# Editing a minibinder against a putative TPR repeat region

The starting design is a 94-residue minibinder that sits against helices and a loop of its target, a putative TPR repeat region from Alphaproteobacteria.

Target sequence: MRLFLMLWLLFAFPAYADFDSGLKAYNDGDYETAFKEWQTAADQGNIEAQRNLGHLYRWGKGVQQDLTQAAFWYYTAAKGGSDSAQYNLGVMYLRGEGIPRNEEEGVLWLERAAEQNNREAVERLAHLKTETDFELPAEEELFRPVKSAKKGALPGKMTTVSKKEPPLYAHLASYFDQETLEKGWKKLKAAYPELAKFKTLETRVSLQKGRYIRLYIKGKPEEIRKTCDSLNAKKQYCLISYP

Starting binder: MANLRENLDEEQKKKIRELAEKLIEAAKKSPKKSFTFSEFFDLFRDVSPDGSEKDMALFFFIYDVVFRDIPDGASVSKEDAIKYLEELIRELER

Modelled complex:
Amino acid sequence: MRLFLMLWLLFAFPAYADFDSGLKAYNDGDYETAFKEWQTAADQGNIEAQRNLGHLYRWGKGVQQDLTQAAFWYYTAAKGGSDSAQYNLGVMYLRGEGIPRNEEEGVLWLERAAEQNNREAVERLAHLKTETDFELPAEEELFRPVKSAKKGALPGKMTTVSKKEPPLYAHLASYFDQETLEKGWKKLKAAYPELAKFKTLETRVSLQKGRYIRLYIKGKPEEIRKTCDSLNAKKQYCLISYP
Amino acid sequence: MANLRENLDEEQKKKIRELAEKLIEAAKKSPKKSFTFSEFFDLFRDVSPDGSEKDMALFFFIYDVVFRDIPDGASVSKEDAIKYLEELIRELER
């Protein structure tokens, strides 16, 4: 009886490194406690704690801001498969925050996040490729959910209805030659008849490992997003990206 | 790791080798017998205090070498860290 109780008390201490305790502290605004709980969990390999340490260091919540620490913890979580960390690491590369600016590496990390259906990465890639002469959004806007973003300006409601967003593109597959692409496209249309309504675009890309032909569909933004969401829900690759 | 070696020019190889050598020295001086993720990052920050941001891409290359196959339990022994870094230096000299 007493020995069993003593063993139970000894097991109570592991709860200090609980990911959920850090989340509760964060939601209560106790960022210092959130940092301590997540620091321990992150060093034990908890991927979500690693991602959240990235957030705390990036914004200086419960710890002094340190962009190098943010990049480090995002990298660790991103290698572990966190789509949110892959997105944030990609943004840090694009902006040169905590790591030297590298557009190619930033895009690669955003593409990995988008392959996991990270919505922010998908939208970010579309903006980057479609509007290459535009500056990147402010850091605060990069972290806002797309759904919570303010609609267009008041004047634009009446005239914006008559003006259209630029078309979006989605990468469906890559092929080594034209013959394989044509066979692959026929298979995709047979499996997913909704693809047949879209115009296609083929681009040739030279990478260090070889040459590829990328197959894209092009269409209205809402149709492209709906189609990629549907394909991804069925485990079929679809990535919104500009050719 | 082999794909990154194929893409590195001689200047990049030299920088990675120099950082790896500094990390070996820092690891040998440390009283710790093993390093967690944060403890290994602290070694890097100690050897690159003014240029740590500039060296982050090089450090990530080294990080992947040292923390190979250790996603769970999240520490590497001092002996293994030094061994892996020495192996990296030898591979970069090819």

The binder's second and third helices do most of the work. Binder F37, F41, M56, F59, F60 and Y63 gather around target F72, with M56 and F60 also reaching I99 in a target loop. At the edges, binder S38 hydrogen-bonds to target D43, while binder R45 and D64 form salt bridges with target D66 and K79, respectively.

All structures and effects on binding here are a structure prediction model's presumably reasonable guesses, and none has been measured. Each variant is made from, and compared with, the best design so far, called the baseline.

## E53→K, M56→L and A57→P

Q: What happens when these third-helix residues change together?

A: Predicted binding is stronger, and the variant becomes the baseline. Binder E53 hydrogen-bonds to the backbone of target G98; K53 bonds to that of G96 instead and adds packing against P100. Binder A57 only grazes target I99, whereas P57 rests on I99 and P100. The shorter L56 keeps target T68 and I99 but gives up A71 and F72. As the pose shifts, binder F37 leaves target F72 and binder F60 leaves target A71. A closer fit to the target loop may outweigh these losses, though no edit can be credited alone.

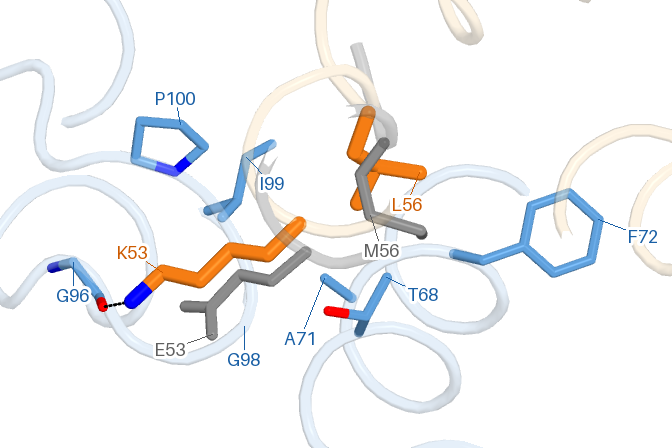
E53→K and M56→L near target T68, F72, G96 and I99, with old side chains gray, new ones orange and target residues blue. These views use one predicted model apiece and draw its polar contacts as dashes; a bond that most other predictions lack is treated as absent in the text.

## M1→E, F41→Q and K54→W

Q: How do a new first residue, a glutamine in the second helix and a tryptophan in the third affect the design?

A: Predicted affinity falls sharply, and the model cannot place the binder reliably. The baseline stays. Binder M1 has no lasting target contact and K54 just brushes target P100, but F41 lies against target T68, Q69 and F72. Replacing that ring with a polar amide is a plausible cause, although the bulky tryptophan could also contribute.

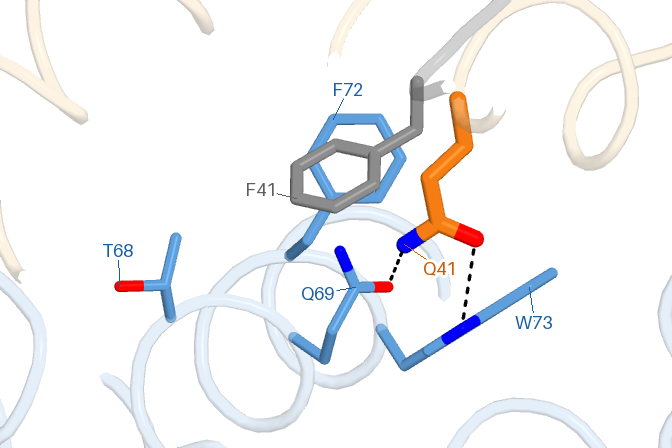
F41→Q beside target T68, Q69, F72 and W73.

## F41→L and L56→I

Q: What comes of swapping hydrophobic residues for other hydrophobic residues?

A: The pair is predicted to be highly deleterious and is dropped. No dependable pose emerges. In the baseline, binder F41 and L56 both touch target T68. Leucine lacks phenylalanine's broad, flat face, and isoleucine branches closer to the backbone than leucine does, so this patch may need a particular shape as well as hydrophobicity.

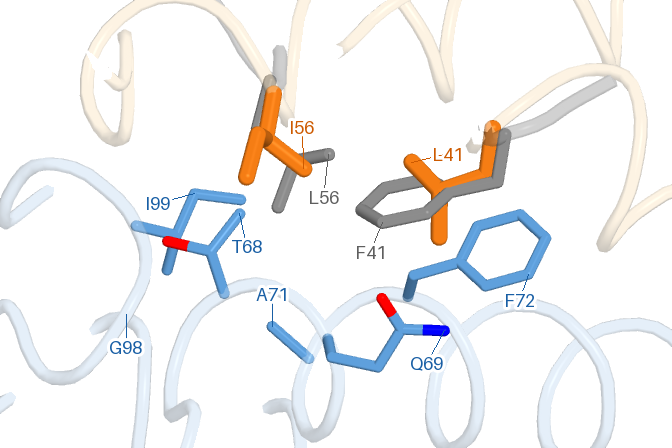
F41→L and L56→I, laid onto the baseline pose, near target T68, Q69, F72 and I99.

## K54→R, F59→W and Y63→F

Q: What follows from exchanges that keep each residue's charge or aromatic character?

A: Predicted binding is much weaker, with no trustworthy placement, so the baseline holds. Binder F59 and Y63 both lean on target F72, and Y63 also touches Y75 and hydrogen-bonds to T76. Phenylalanine cannot make that bond, tryptophan may crowd F72, and arginine changes a residue at the rim near target P100. Their effects cannot be separated.

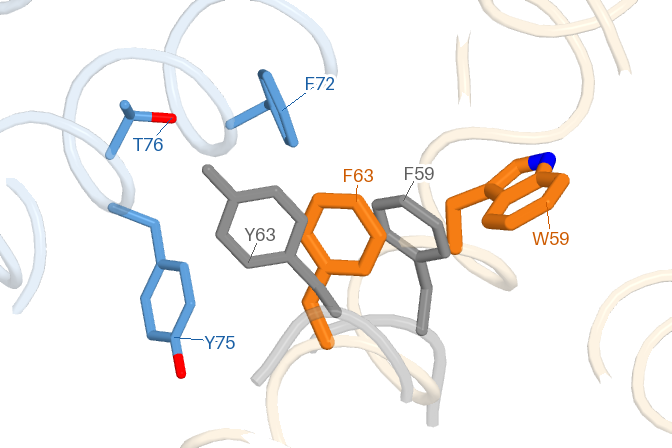
F59→W and Y63→F beside target F72, Y75 and T76.

## A74→G

Q: What does removing a methyl group from a binder loop do?

A: The edit is predicted to be beneficial and joins the baseline. Binder A74 skims target D43, Q44 and G45; after a shift in pose, G74 skims only D43. The contacts do not explain the gain. Glycine's backbone freedom may let the loop settle more comfortably.

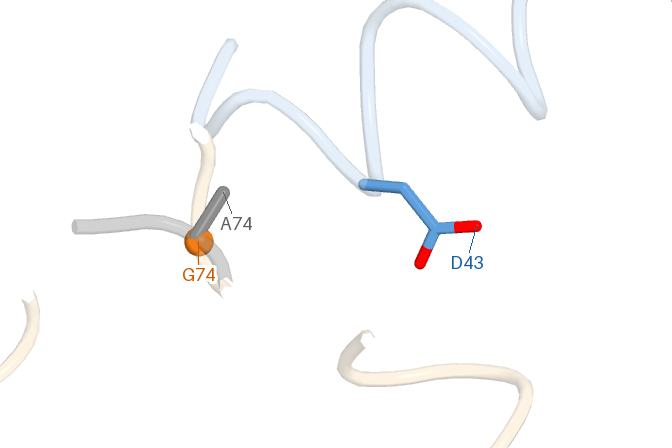
A74→G near target D43, with the old binder laid onto the new pose.

## K54→I

Q: How does the design respond to a branched hydrophobic residue at binder position 54?

A: Predicted affinity drops steeply, and the edit is discarded. K54 makes only glancing contact with target P100, while I54 lies against target T68 in a different pose. The hydrophobic side chain may encourage another, poorer arrangement. This position was also changed in the earlier variants carrying W54 and R54, so it may have contributed there too.

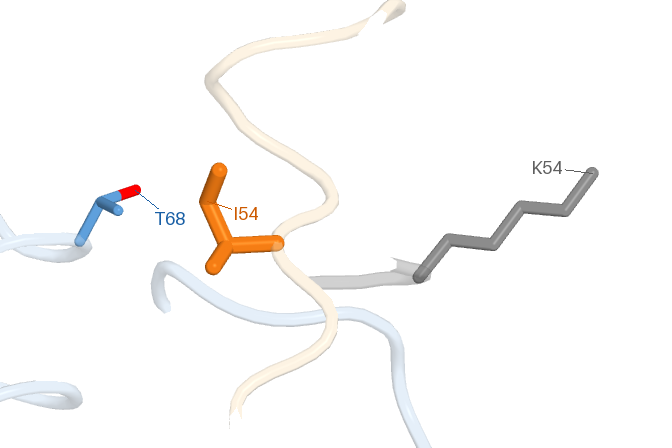
K54→I near target T68, with the old binder laid onto the new pose.

## K53→Y

Q: What is the effect of an aromatic ring against the target loop?

A: Predicted binding is weaker, so K53 stays. Binder Y53 retains the hydrogen bond to the backbone of target G96 and the packing on G98, I99 and P100. It even adds a bond to the I99 backbone, with a shift in pose. These contacts do not account for the decline, though lysine's flexibility or charge may suit the loop better.

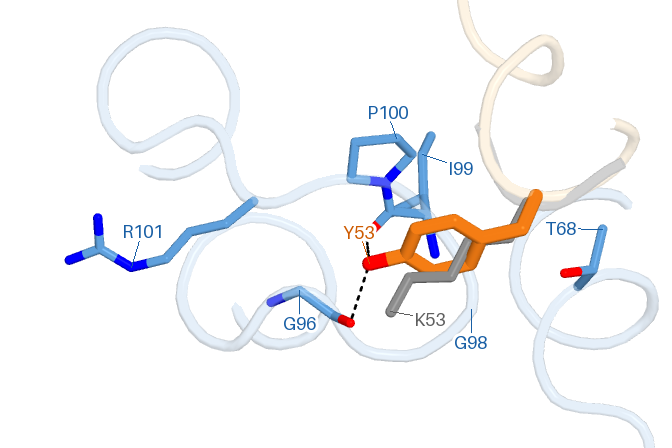
K53→Y beside target G96, G98, I99 and P100.

## I70→A

Q: Does trimming this binder loop residue matter?

A: The edit is predicted to be neutral, and the baseline keeps I70. Neither isoleucine nor alanine makes steady contact with the target, which is consistent with the lack of effect.

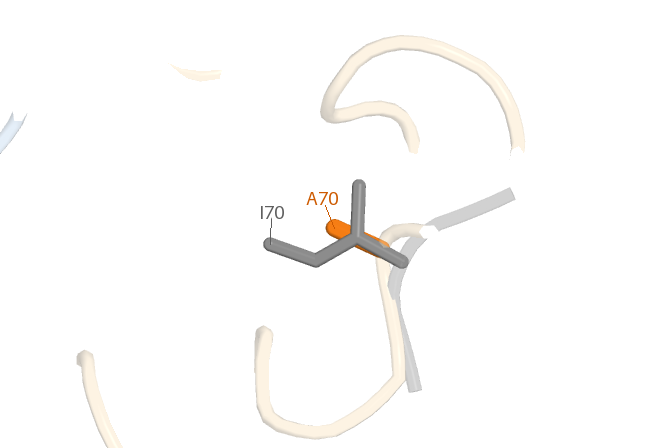
I70→A, with the old binder laid onto the new pose and no target residue close enough to draw.

## E6→V, F61→I and D64→M

Q: What happens when two acids and a phenylalanine become nonpolar, nonaromatic residues?

A: The set is predicted to be very harmful and is not kept. The binder's position becomes uncertain. Binder E6 and F61 have no stable target contacts, but D64 hydrogen-bonds to target Y75 and pairs with K79. Methionine has no carboxylate for those interactions, making it a likely contributor, although the other edits could disturb the binder's fold.

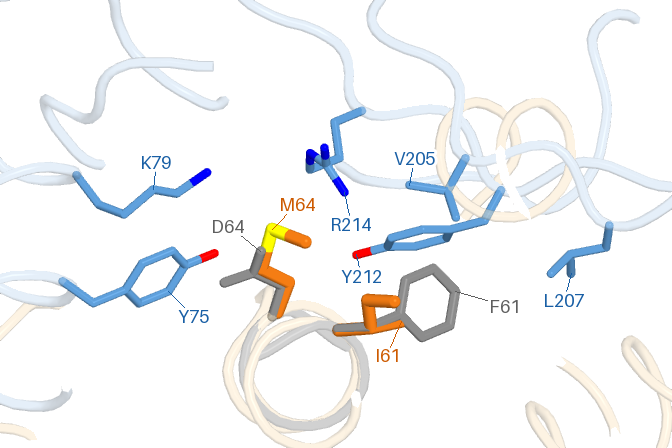
F61→I and D64→M, laid onto the baseline pose, near target Y75, K79 and L207.

## F61→Q and D64→N

Q: How do amides fare at binder positions 61 and 64?

A: Predicted affinity falls, leaving the baseline in place. The pose shifts, and Q61, like F61, stays clear of the target. Binder N64 still packs against and hydrogen-bonds to target Y75, but its link to K79 is a hydrogen bond in place of a salt bridge. Together with the M64 variant, this suggests that negative charge matters here. Both variants also replace F61, however, so that remains an inference.

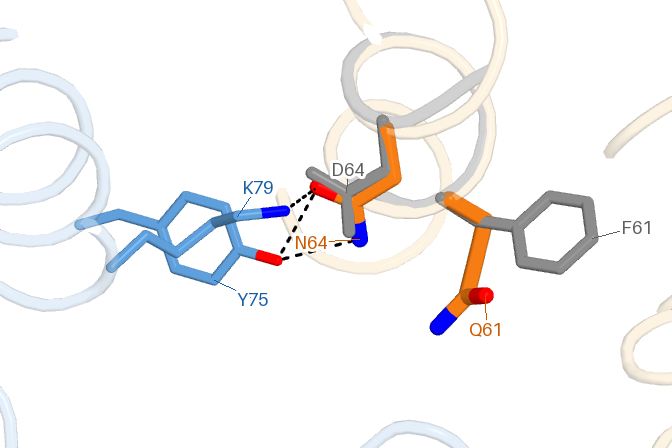
F61→Q and D64→N near target Y75 and K79, with the old binder laid onto the new pose.

## L23→I and F37→P

Q: What results from an isoleucine in the first helix and a proline at the start of the second?

A: Together they are predicted to be helpful, and both enter the baseline. Binder position 23 stays away from the target, and P37 packs against target D43 and W73 just as F37 does. The pose shifts, separating binder S38 from target W73 and binder Y63 from target Y75. The contacts offer no clear reason for the gain. Proline often suits a helix's first turn and may steady this one, but I23 could also contribute.

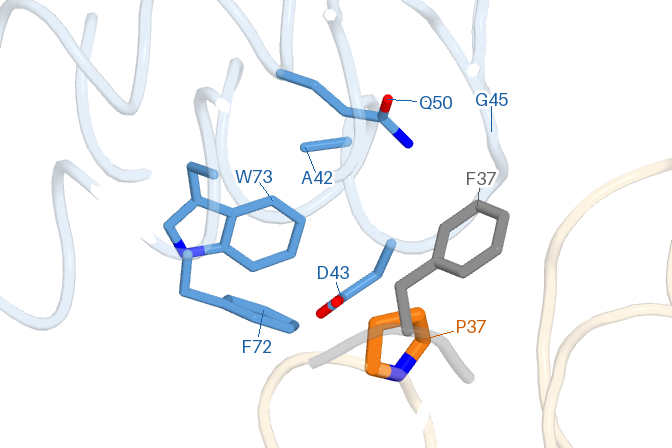
F37→P among target D43, G45, F72 and W73.

## G73→S

Q: What does a small polar side chain do at binder loop position 73?

A: Predicted binding is about the same, and G73 is retained. Glycine lightly touches target D43, Q44 and G45, whereas serine has no persistent contact. The pose shifts, and a backbone hydrogen bond that the baseline now has between binder G74 and target D43 disappears. That bond therefore seems dispensable in this variant.

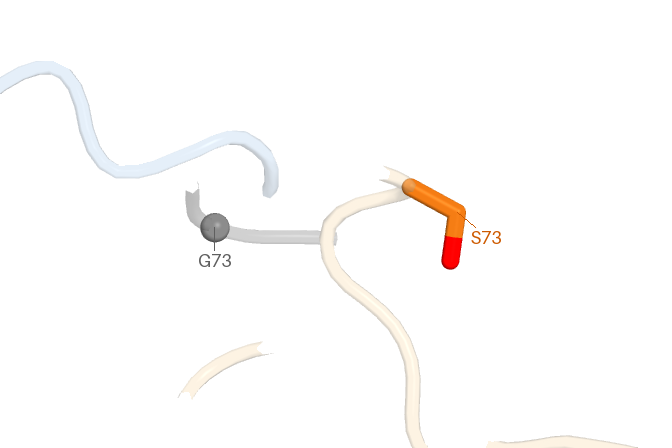
G73→S, with the old binder laid onto the new pose and no target residue near enough to draw.

## L56→F and G74→S

Q: How does the design take larger residues at binder positions 56 and 74?

A: Predicted binding is far weaker, and neither edit is kept. Binder F56 adds target A71 and F72 to leucine's contacts with T68 and I99. In the shifted pose, binder P37 reaches target F72 and binder F61 reaches target L207. However, S74 lacks glycine's backbone bond to target D43, and binder D64 loses its salt bridge to target K79. The larger ring may push the helix out of position, or serine may constrain the loop. Either way, extra packing does not guarantee a better prediction.

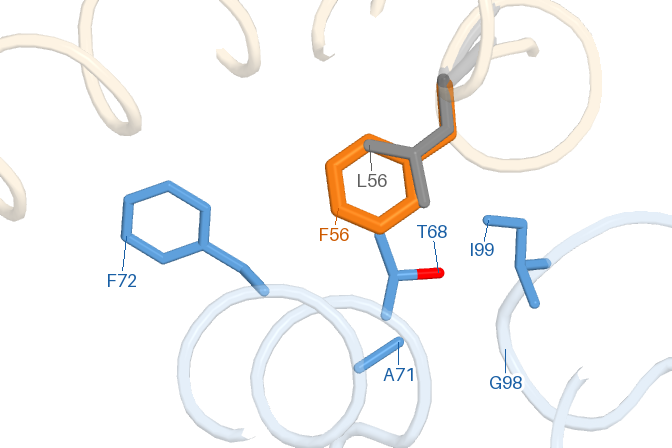
L56→F near target T68, A71, F72 and I99, with the old binder laid onto the new pose.

## F60→Y and R68→Y

Q: What do two new tyrosines in the third helix bring?

A: They are predicted to be strongly deleterious, giving no convincing pose, and the baseline stands. Binder F60 nestles among target F72, Y75 and I99, while binder R68 only grazes target K209. An added hydroxyl at position 60 may lack room or a bonding partner in that largely hydrophobic site, though its effect is not isolated.

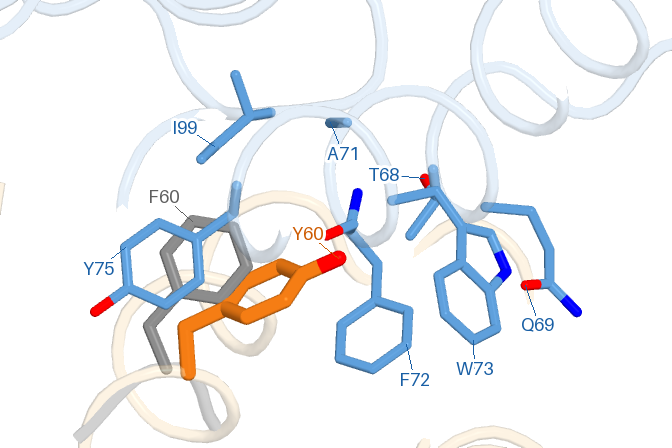
F60→Y, laid onto the baseline pose, among target A71, F72, Y75 and I99.

## A2→G, F41→L and Y63→L

Q: What happens when two interface rings become leucines and the second residue becomes glycine?

A: Predicted affinity falls a long way, and the variant is set aside. Binder position 2 remains away from the target. L41 keeps target F72 but loses T68 and Q69, while L63 trades target F72 and T76 for Y75. As the pose shifts, binder S38 comes against target F72 and W73, but binder T36 and P37 let go of target D43. The rings may help hold both helices in position.

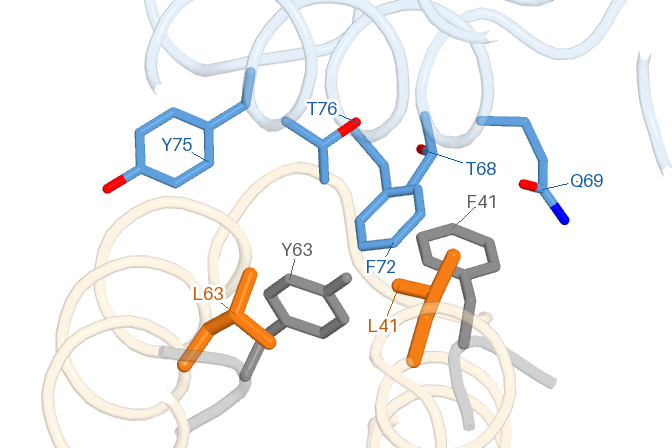
F41→L and Y63→L near target T68, Q69, F72, Y75 and T76.

## The resulting design and what the target favors

The best design carries L23→I, F37→P, E53→K, M56→L, A57→P and A74→G. Its predicted binding is much stronger than that of the starting design, and its interface is modelled with confidence.

Final binder: MANLRENLDEEQKKKIRELAEKIIEAAKKSPKKSFTPSEFFDLFRDVSPDGSKKDLPLFFFIYDVVFRDIPDGGSVSKEDAIKYLEELIRELER

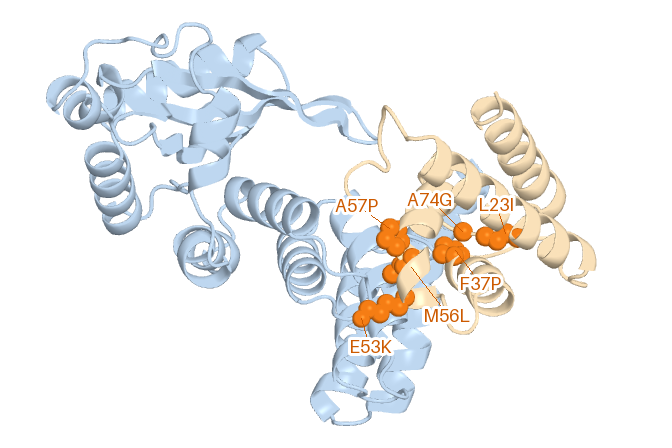
The whole final complex, with the target pale blue, the binder pale orange and side chains that differ from the start shown as orange spheres.

The predictions favor an aromatic cluster of binder F41, F59, F60 and Y63 around target F72. Every variant altering one of these rings does much worse, although each carries other edits too. Beside the cluster, the favored combination is a flexible lysine at binder position 53, leucine at 56 and proline at 57, fitted against the target's G96–P100 loop.

At the edges, the predictions favor complementary charges, with binder D64 facing target K79 and binder R45 facing target D66, though R45 is never varied. Target D43 is held by hydrogen bonds from binder T36, S38 and the G74 backbone, with a compact P37 alongside. Binder positions 70 and 73 tolerate the small residues tried.

The predictions argue against isoleucine at binder position 54 and tyrosine at 53. Less directly, they discourage reshaping the aromatic cluster, putting isoleucine or phenylalanine at 56, and removing the charge at 64.